The target is the nucleoside diphosphate kinase regulator from Gammaproteobacteria.

Target sequence: MKPGVAGGKNMLPKPEIIVSSEDYNQLYALLDTLPDSKTTDLLVDELERAKVVSAEQLPENVVSMYSQVTFTVLSTGKTFTCRLVYPHQAHERDALSILKPVGSAILGLSIGDVIEWPLENNRQTLVRIDRVVAC

Starting nanobody binder, numbered sequentially along the chain: QVQLVESGGGVVQPGRSLRLSCAASGFTVSRHAMGWYRQAPGKQRELVASITSLSGRTYYADSVKGRFTISRDNSKNTMYLQMNSLKPEDTAVYYCAKRYYDYDGGPAYVWGQGTQVTVSS

Predicted complex (target, then binder):
């Protein structure tokens, strides 16, 4: 049991994430080619808390590698559509690299999930997953 | 390519200590869930100790709690098992392991070749 949020802060708990075993293994293979950094630590942190399932068991409304994802920045109402990709593909049209902070943050989330995203000057915004089209 | 190489095993008298090493190549030890397993003759391989990735939380089998300590040295990309107060029942081949997941989503392991620990008077 948790008391209700008071004070109006953006202190949402992190949603549980679901990751296919294929993506899990390939993402760790990527990480093993990279030096330690804040970026790689964030992705390792996400994968450590993930529920791992087979590709057949992965729900179709969950963001996976190569998904086309539509999300809304709630503070502005702006909507973006990107394809979540590995870094070597980041030059492609509408690509969002898994190593970008937003890319790492949305992996394994479901439609309707909301995450906190920090902005400059200690501000933050909320991002909501609106649509996922699986690869 | 992923490789795990155990070392540090040997023959020791009861009550003595050994430190096992698991040198890893092809991946970064601190990023992966890893563990030590052992297999005595005629028995199934059993988990002895494990350590989570970045958080470094540890687990120990009841039979070794308080006597064994798992650790890692990221600068050497090596995992260790400090084994104190060794008993004859600790006699086994010790394996280090790295967890991954097979295509069915089940846990799977990359194993080293093993190192023999024998505790006898």
């Amino acid at each position: 049991m948790k008391p209700g949020v008071a004070g109006g802060k953006n202190m949402l708990p992190k949603p549980e994430i679901i990751v296919s075993s294929e993506d899990y293994n390939q993402l760790y293979a990527l990480l093993d080619t990279l030096p330690d950094s804040k970026t790689t630590d964030l992705l390792v942190d996400e994968l450590e808390r993930a529920k791992v399932v087979s590709a057949e068991q992965l729900p179709e409304n969950v963001v996976s590698m190569y998904s086309q994802v539509t999300f809304t920045v709630l503070s502005t109402g702006k909507t973006f559509t990107c394809r979540l990709v590995y870094p070597h593909q980041a030059h492609e049209r509408d690509a969002l690299s898994i190593l970008k902070p937003v890319g790492s943050a949305i992996l394994g989330l479901s439609i309707g999930d909301v995450i906190e995203w920090p902005l400059e000057n200690n501000r933050q915004t909320l991002v909501r997953i609106d649509r996922v089209v699986a690869c | 390519q992923v490789q795990l190489v155990e070392s540090g095993g040997g023959v020791v008298q009861p009550g003595r200590s050994l430190r096992l090493s698991c040198a890893a190549s092809g991946f970064t030890v601190s990023r992966h869930a890893m563990g030590w397993y052992r297999q005595a003759p005629g028995k199934q391989r059993e988990l002895v100790a494990s350590i989570t990735s970045l958080s470094g939380r540890t687990y120990y089998a009841d039979s070794v709690k308080g006597r064994f300590t798992i650790s890692r040295d990221n600068s050497k990309n090596t995992m260790y098992l400090q084994m104190n107060s060794l008993k004859p029942e600790d006699t086994a081949v010790y394996y280090c392991a790295k967890r991954y997941y097979d295509y069915d989503g089940g846990p799977a392991y990359v194993w080293g070749q093993g190192t023999q620990v024998t505790v006898s008077s």

All structures and binding effects here are computed rather than measured, and would need confirmation by experiment.

## Design 1

Problem: If leucine in place of Ser55, in the binder's CDR2 loop, were the only difference from the starting sequence, would predicted binding remain the same?

Solution: Yes, it would remain about the same. Ser55 hydrogen-bonds to target Glu48, whereas leucine makes no lasting contact. Meanwhile, binder Tyr103 gains a backbone hydrogen bond to target Ser21. The Ser55 bond appears dispensable. The start remains the parent sequence, the best so far and the basis for edits.

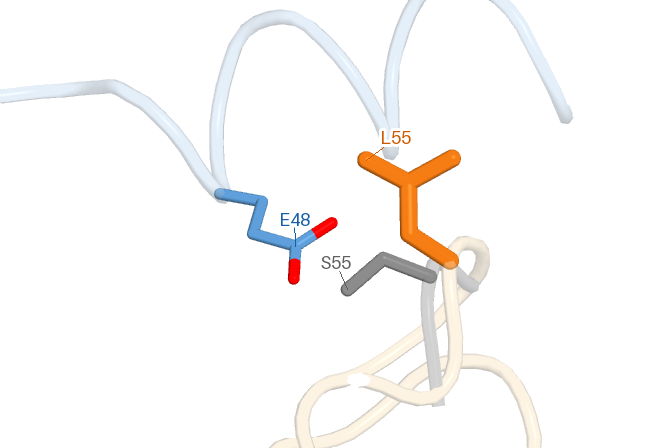
Leucine (orange) in place of binder Ser55 (gray), with target Glu48 (blue). In every panel, a dashed line is a polar contact in that particular model; the text counts only contacts that most of the models share.

## Design 2

Problem: True or false: threonine in place of Ala33 in CDR1, with tyrosine in place of Leu54 in CDR2, strengthens predicted binding.

Solution: False; predicted binding gets weaker. Ala33 has no stable contact, while Leu54 rests against target Asp41 and Val44. The edited binder cannot be placed reliably, so contacts cannot explain the loss or single out either edit. Neither is kept.

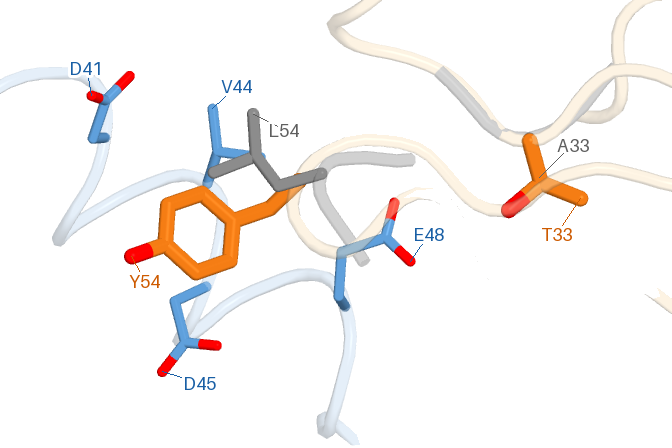
Threonine and tyrosine in place of binder Ala33 and Leu54, with target Asp41, Val44, Asp45 and Glu48.

## Design 3

Problem: Does threonine in place of Asp102, in CDR3, reduce predicted binding?

Solution: Yes, it reduces it, and Asp102 stays. Both residues hydrogen-bond to target Ser21 through the backbone. Binder Thr28 and Tyr103 even gain backbone bonds to target Asp32 and Ser21, respectively, so the contacts do not explain the decline.

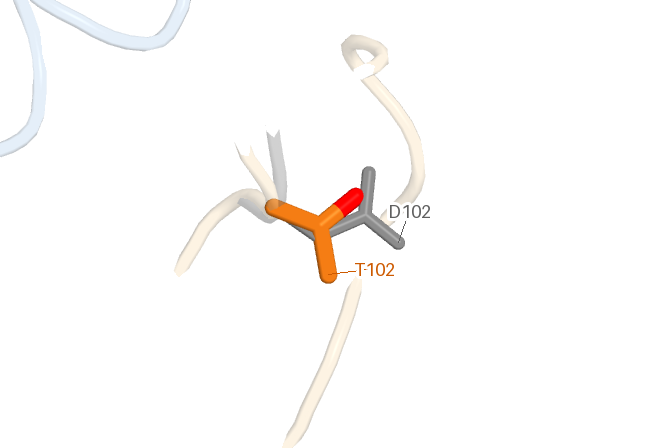
Threonine in place of binder Asp102.

## Design 4

Problem: True or false: compared with the parent sequence, threonine in place of binder Ser55 changes predicted binding very little.

Solution: False; predicted binding deteriorates sharply, and the edit is dropped. Threonine retains the hydroxyl that serine offers target Glu48, yet no dependable binding geometry emerges. Since the larger leucine is tolerated, the trouble may be threonine's branching next to the backbone, which can restrict loop shape.

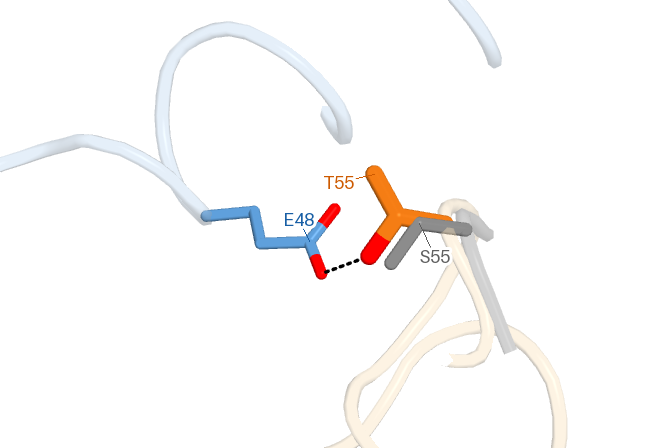
Threonine in place of binder Ser55, with target Glu48.

## Design 5

Problem: Does lysine in place of Phe27, in CDR1, improve predicted binding, or is it a liability?

Solution: Neither; it is roughly neutral, so Phe27 stays. Phenylalanine only grazes target Asp32, while lysine lies against target Pro35 and Asp36 and forms a salt bridge with the latter. Binder Leu54 also gains contacts with target Asp45 and Glu48. The cost of stripping water from charged groups may cancel these gains.

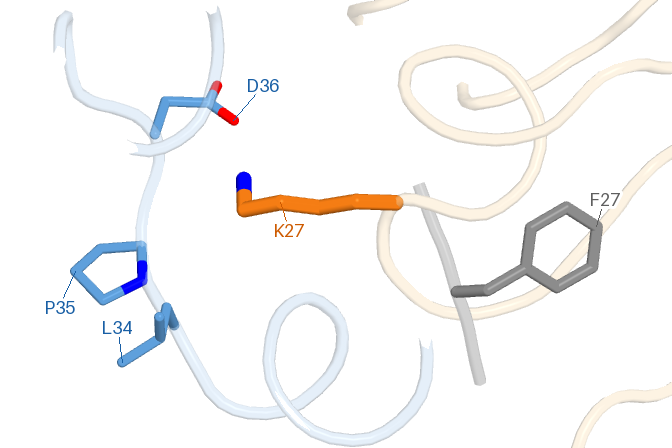
Lysine in place of binder Phe27, with the old binder overlaid on the new pose and target Leu34, Pro35 and Asp36.

## Design 6

Problem: If tyrosine in place of binder Leu54 and leucine in place of Ser55 were the only differences from the parent sequence, would predicted binding remain the same?

Solution: No, it would decrease, and the parent sequence stands. The original residues touch target Asp41, Val44 and Glu48, but their replacements cannot be positioned with confidence. Leu55 alone is neutral, which suggests that Tyr54, or the pairing, is unfavorable in this setting.

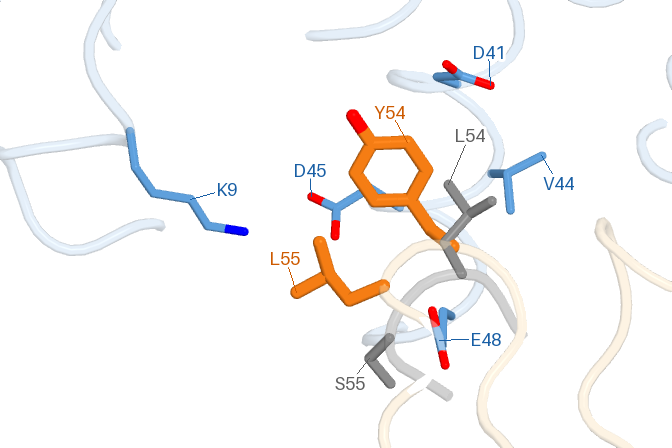
Tyrosine and leucine in place of binder Leu54 and Ser55, with target Asp41, Val44, Asp45 and Glu48.

## Design 7

Problem: True or false: phenylalanine in place of Val29 and threonine in place of Ala33, both in CDR1, strengthen predicted binding.

Solution: True, predicted binding improves, and both edits enter the parent sequence. Unlike alanine, Thr33 hydrogen-bonds to target Glu48 through both backbone and side chain, a good match for a carboxylate that accepts several bonds. Position 29 has no persistent target contact before or after. The new bonds plausibly help, but Phe29 might also shape the loop, and the edits are not tested separately.

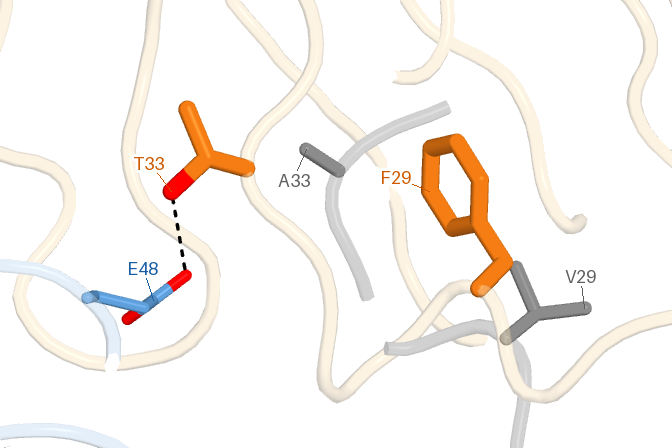
Phenylalanine and threonine in place of binder Val29 and Ala33, with target Glu48.

## Design 8

Problem: Does isoleucine in place of Arg31 in CDR1, with serine in place of Tyr101 in CDR3, reduce predicted binding?

Solution: Yes, it reduces it greatly, and both edits are discarded. Isoleucine preserves packing against target Leu31 and Val44, but loses arginine's salt bridge to target Asp36 and hydrogen bonds to the target backbone at Leu31 and Leu34. Ser101 contacts target Ser21, Tyr24 and Asn25 but no longer reaches Val52. Binder Thr33 also loses its bonds to target Glu48. Either edit could contribute.

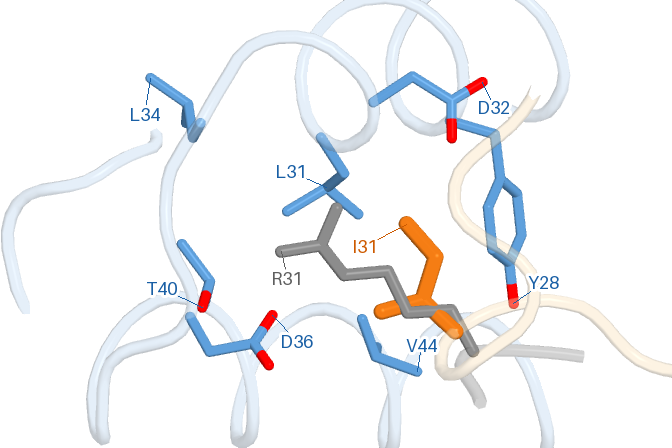
Isoleucine in place of binder Arg31, with target Tyr28, Leu31, Leu34, Asp36 and Val44.

## Design 9

Problem: True or false: compared with the parent sequence, alanine in place of binder Tyr101 changes predicted binding very little.

Solution: False; predicted binding deteriorates severely, so Tyr101 stays. Tyrosine lies against target Tyr24 and Val52. Alanine touches target Ser21 and Tyr24 and makes a backbone bond to Asn25, but misses Val52. A methyl group probably cannot replace the broad ring covering this nonpolar patch.

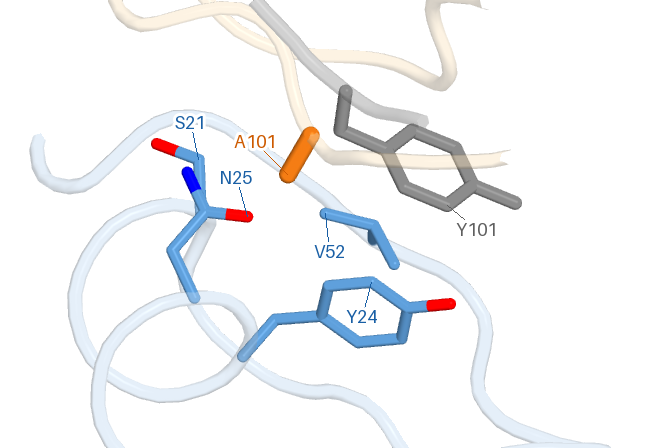
Alanine in place of binder Tyr101, with target Ser21, Tyr24, Asn25 and Val52.

## Design 10

Problem: Does phenylalanine in place of Tyr103, in CDR3, improve predicted binding, or is it a liability?

Solution: Neither; it is about neutral and is not adopted. Tyr103 only brushes target Ser21, Ser54 and Glu56. Phe103 makes a backbone bond to target Ser21, and binder Arg57 gains a salt bridge with target Asp45. The tyrosine hydroxyl seems to matter little.

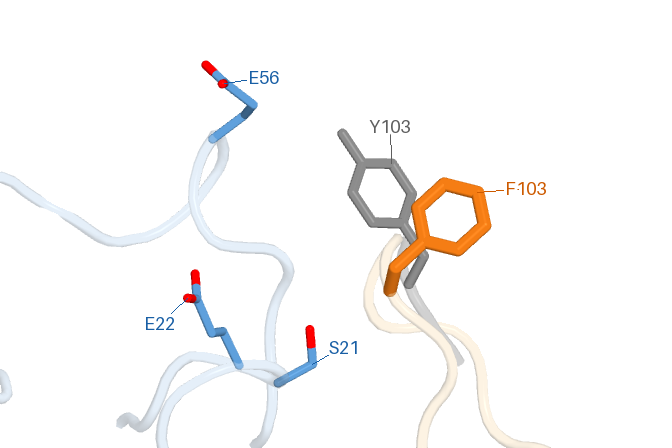
Phenylalanine in place of binder Tyr103, with target Ser21, Glu22 and Glu56.

## Design 11

Problem: If tryptophan in place of binder Leu54 and leucine in place of Tyr101 were the only differences from the parent sequence, would predicted binding remain the same?

Solution: No, it would fall steeply, and neither edit is kept. The modelled complex is too uncertain to show new contacts. Tryptophan might crowd target Asp41 and Val44, or leucine might cover target Tyr24 and Val52 less well than a flat ring.

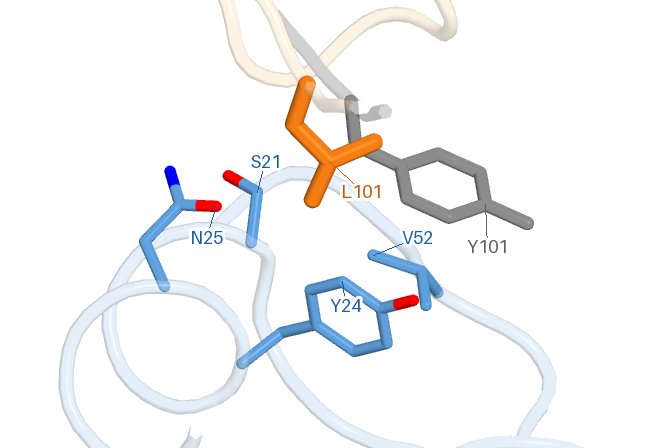
Leucine in place of binder Tyr101, with target Ser21, Tyr24, Asn25 and Val52.

## Design 12

Problem: True or false: lysine in place of binder Tyr101, with glutamate in place of Asp102, strengthens predicted binding.

Solution: False; predicted binding gets much weaker, and the parent sequence is unchanged. No reliable arrangement of the complex emerges. Asp102 only skims target Ser21, and putting a charge where the ring meets target Tyr24 and Val52 seems a likely cause. However, position 102 is also sensitive in design 3, so glutamate may share responsibility.

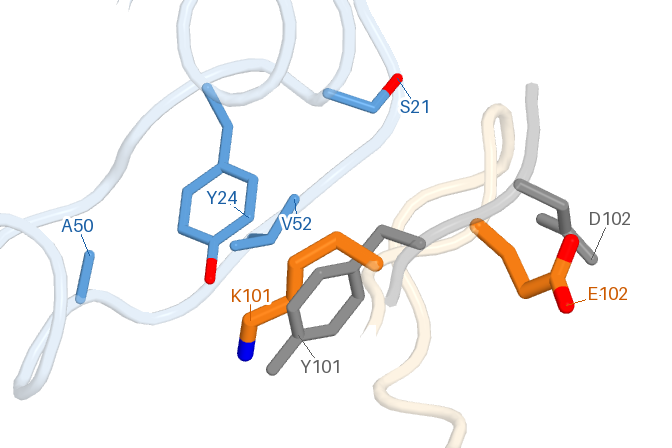
Lysine and glutamate in place of binder Tyr101 and Asp102, with target Ser21, Tyr24, Ala50 and Val52.

## Design 13

Problem: With Phe29 and Thr33 now in the parent sequence, do tyrosine in place of Leu54 and leucine in place of Ser55 reduce predicted binding?

Solution: No, they increase it, and both are carried forward. Leu54 sits against target Asp41 and Val44, whereas Tyr54 lies along the helix at Asp41 and Asp45 and adds a backbone bond to Glu48. Position 55 has only glancing contact with target Asp45 either way.

The same pair is unfavorable in design 6, so its benefit appears to depend on the CDR1 edits. Design 2 suggests that Thr33 and Tyr54 together are not sufficient.

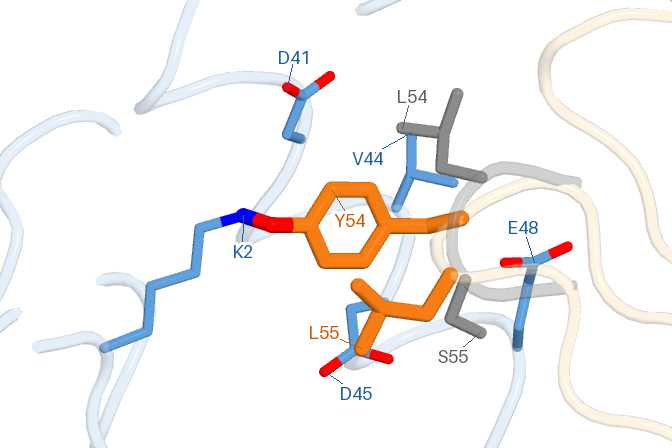
Tyrosine and leucine in place of binder Leu54 and Ser55, with target Asp41, Val44, Asp45 and Glu48.

## Design 14

Problem: True or false: compared with the parent sequence, arginine in place of Leu55 in CDR2, with asparagine in place of Ala108 in CDR3, changes predicted binding very little.

Solution: False; predicted binding deteriorates greatly, and both edits are dropped. Arg55 turns a marginal contact with target Asp45 into packing and a salt bridge, but also approaches the positively charged target Lys14. Repulsion may outweigh attraction. Neither residue at 108 holds a target contact, though an indirect effect of asparagine remains possible.

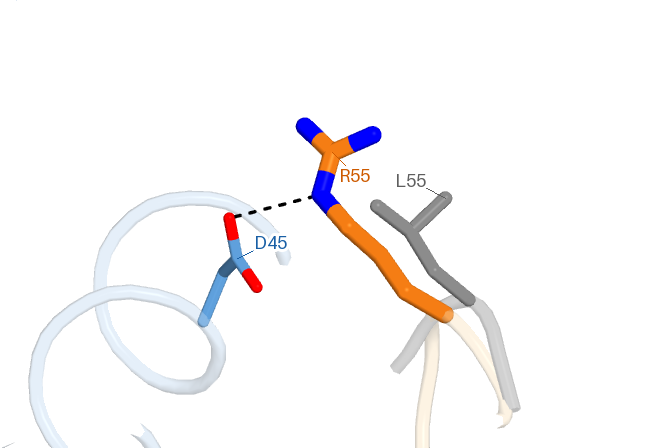
Arginine in place of binder Leu55, with target Asp45.

## Design 15

Problem: Does serine in place of binder Ala108 improve predicted binding, or is it a liability?

Solution: It improves predicted binding and is kept. Neither residue makes a sustained target contact, so contacts do not explain the gain. The small hydroxyl might help steady CDR3.

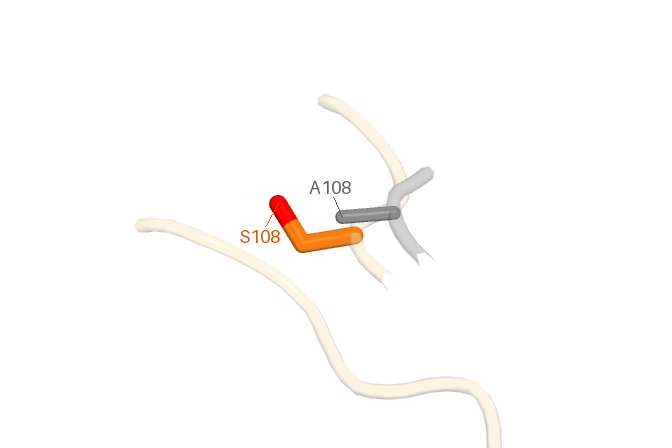
Serine in place of binder Ala108.

## What the target wants

Design 15 is the best overall, with far better predicted binding than the start and a confidently modelled interface. Its edits give the binder Phe29, Thr33, Tyr54, Leu55 and Ser108.

Final sequence: QVQLVESGGGVVQPGRSLRLSCAASGFTFSRHTMGWYRQAPGKQRELVASITSYLGRTYYADSVKGRFTISRDNSKNTMYLQMNSLKPEDTAVYYCAKRYYDYDGGPSYVWGQGTQVTVSS

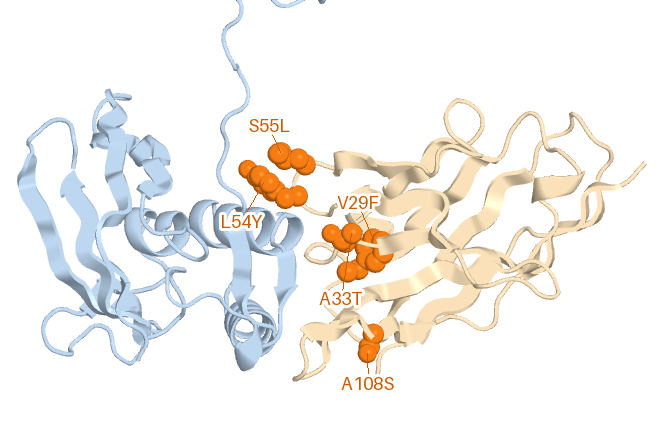
The final complex, with the target pale blue, the binder pale orange and side chains that differ from the start as orange spheres.

The predictions most clearly favor keeping binder Tyr101, whose aromatic ring covers target Tyr24 and Val52. Every design with a small, aliphatic or charged replacement fares far worse, although only alanine is tested alone. Next door, aspartate is preferred to threonine at 102.

In CDR1, the favored design keeps the long, positive Arg31, which reaches target Asp36 and nearby backbone, and His32, whose ring meets target Tyr28. Binder Thr33 and Ser53 offer small hydroxyl side chains and backbone hydrogen bonds to target Glu48. Along the same acidic helix, binder Tyr54 covers target Asp41 and Asp45, and binder Arg57 pairs with Asp45.

The predictions favor Tyr54 and Leu55 only alongside Phe29 and Thr33, and prefer serine at 108. They argue against threonine at 55, against Arg55 combined with Asn108, and against assuming that an extra salt bridge will improve predicted binding.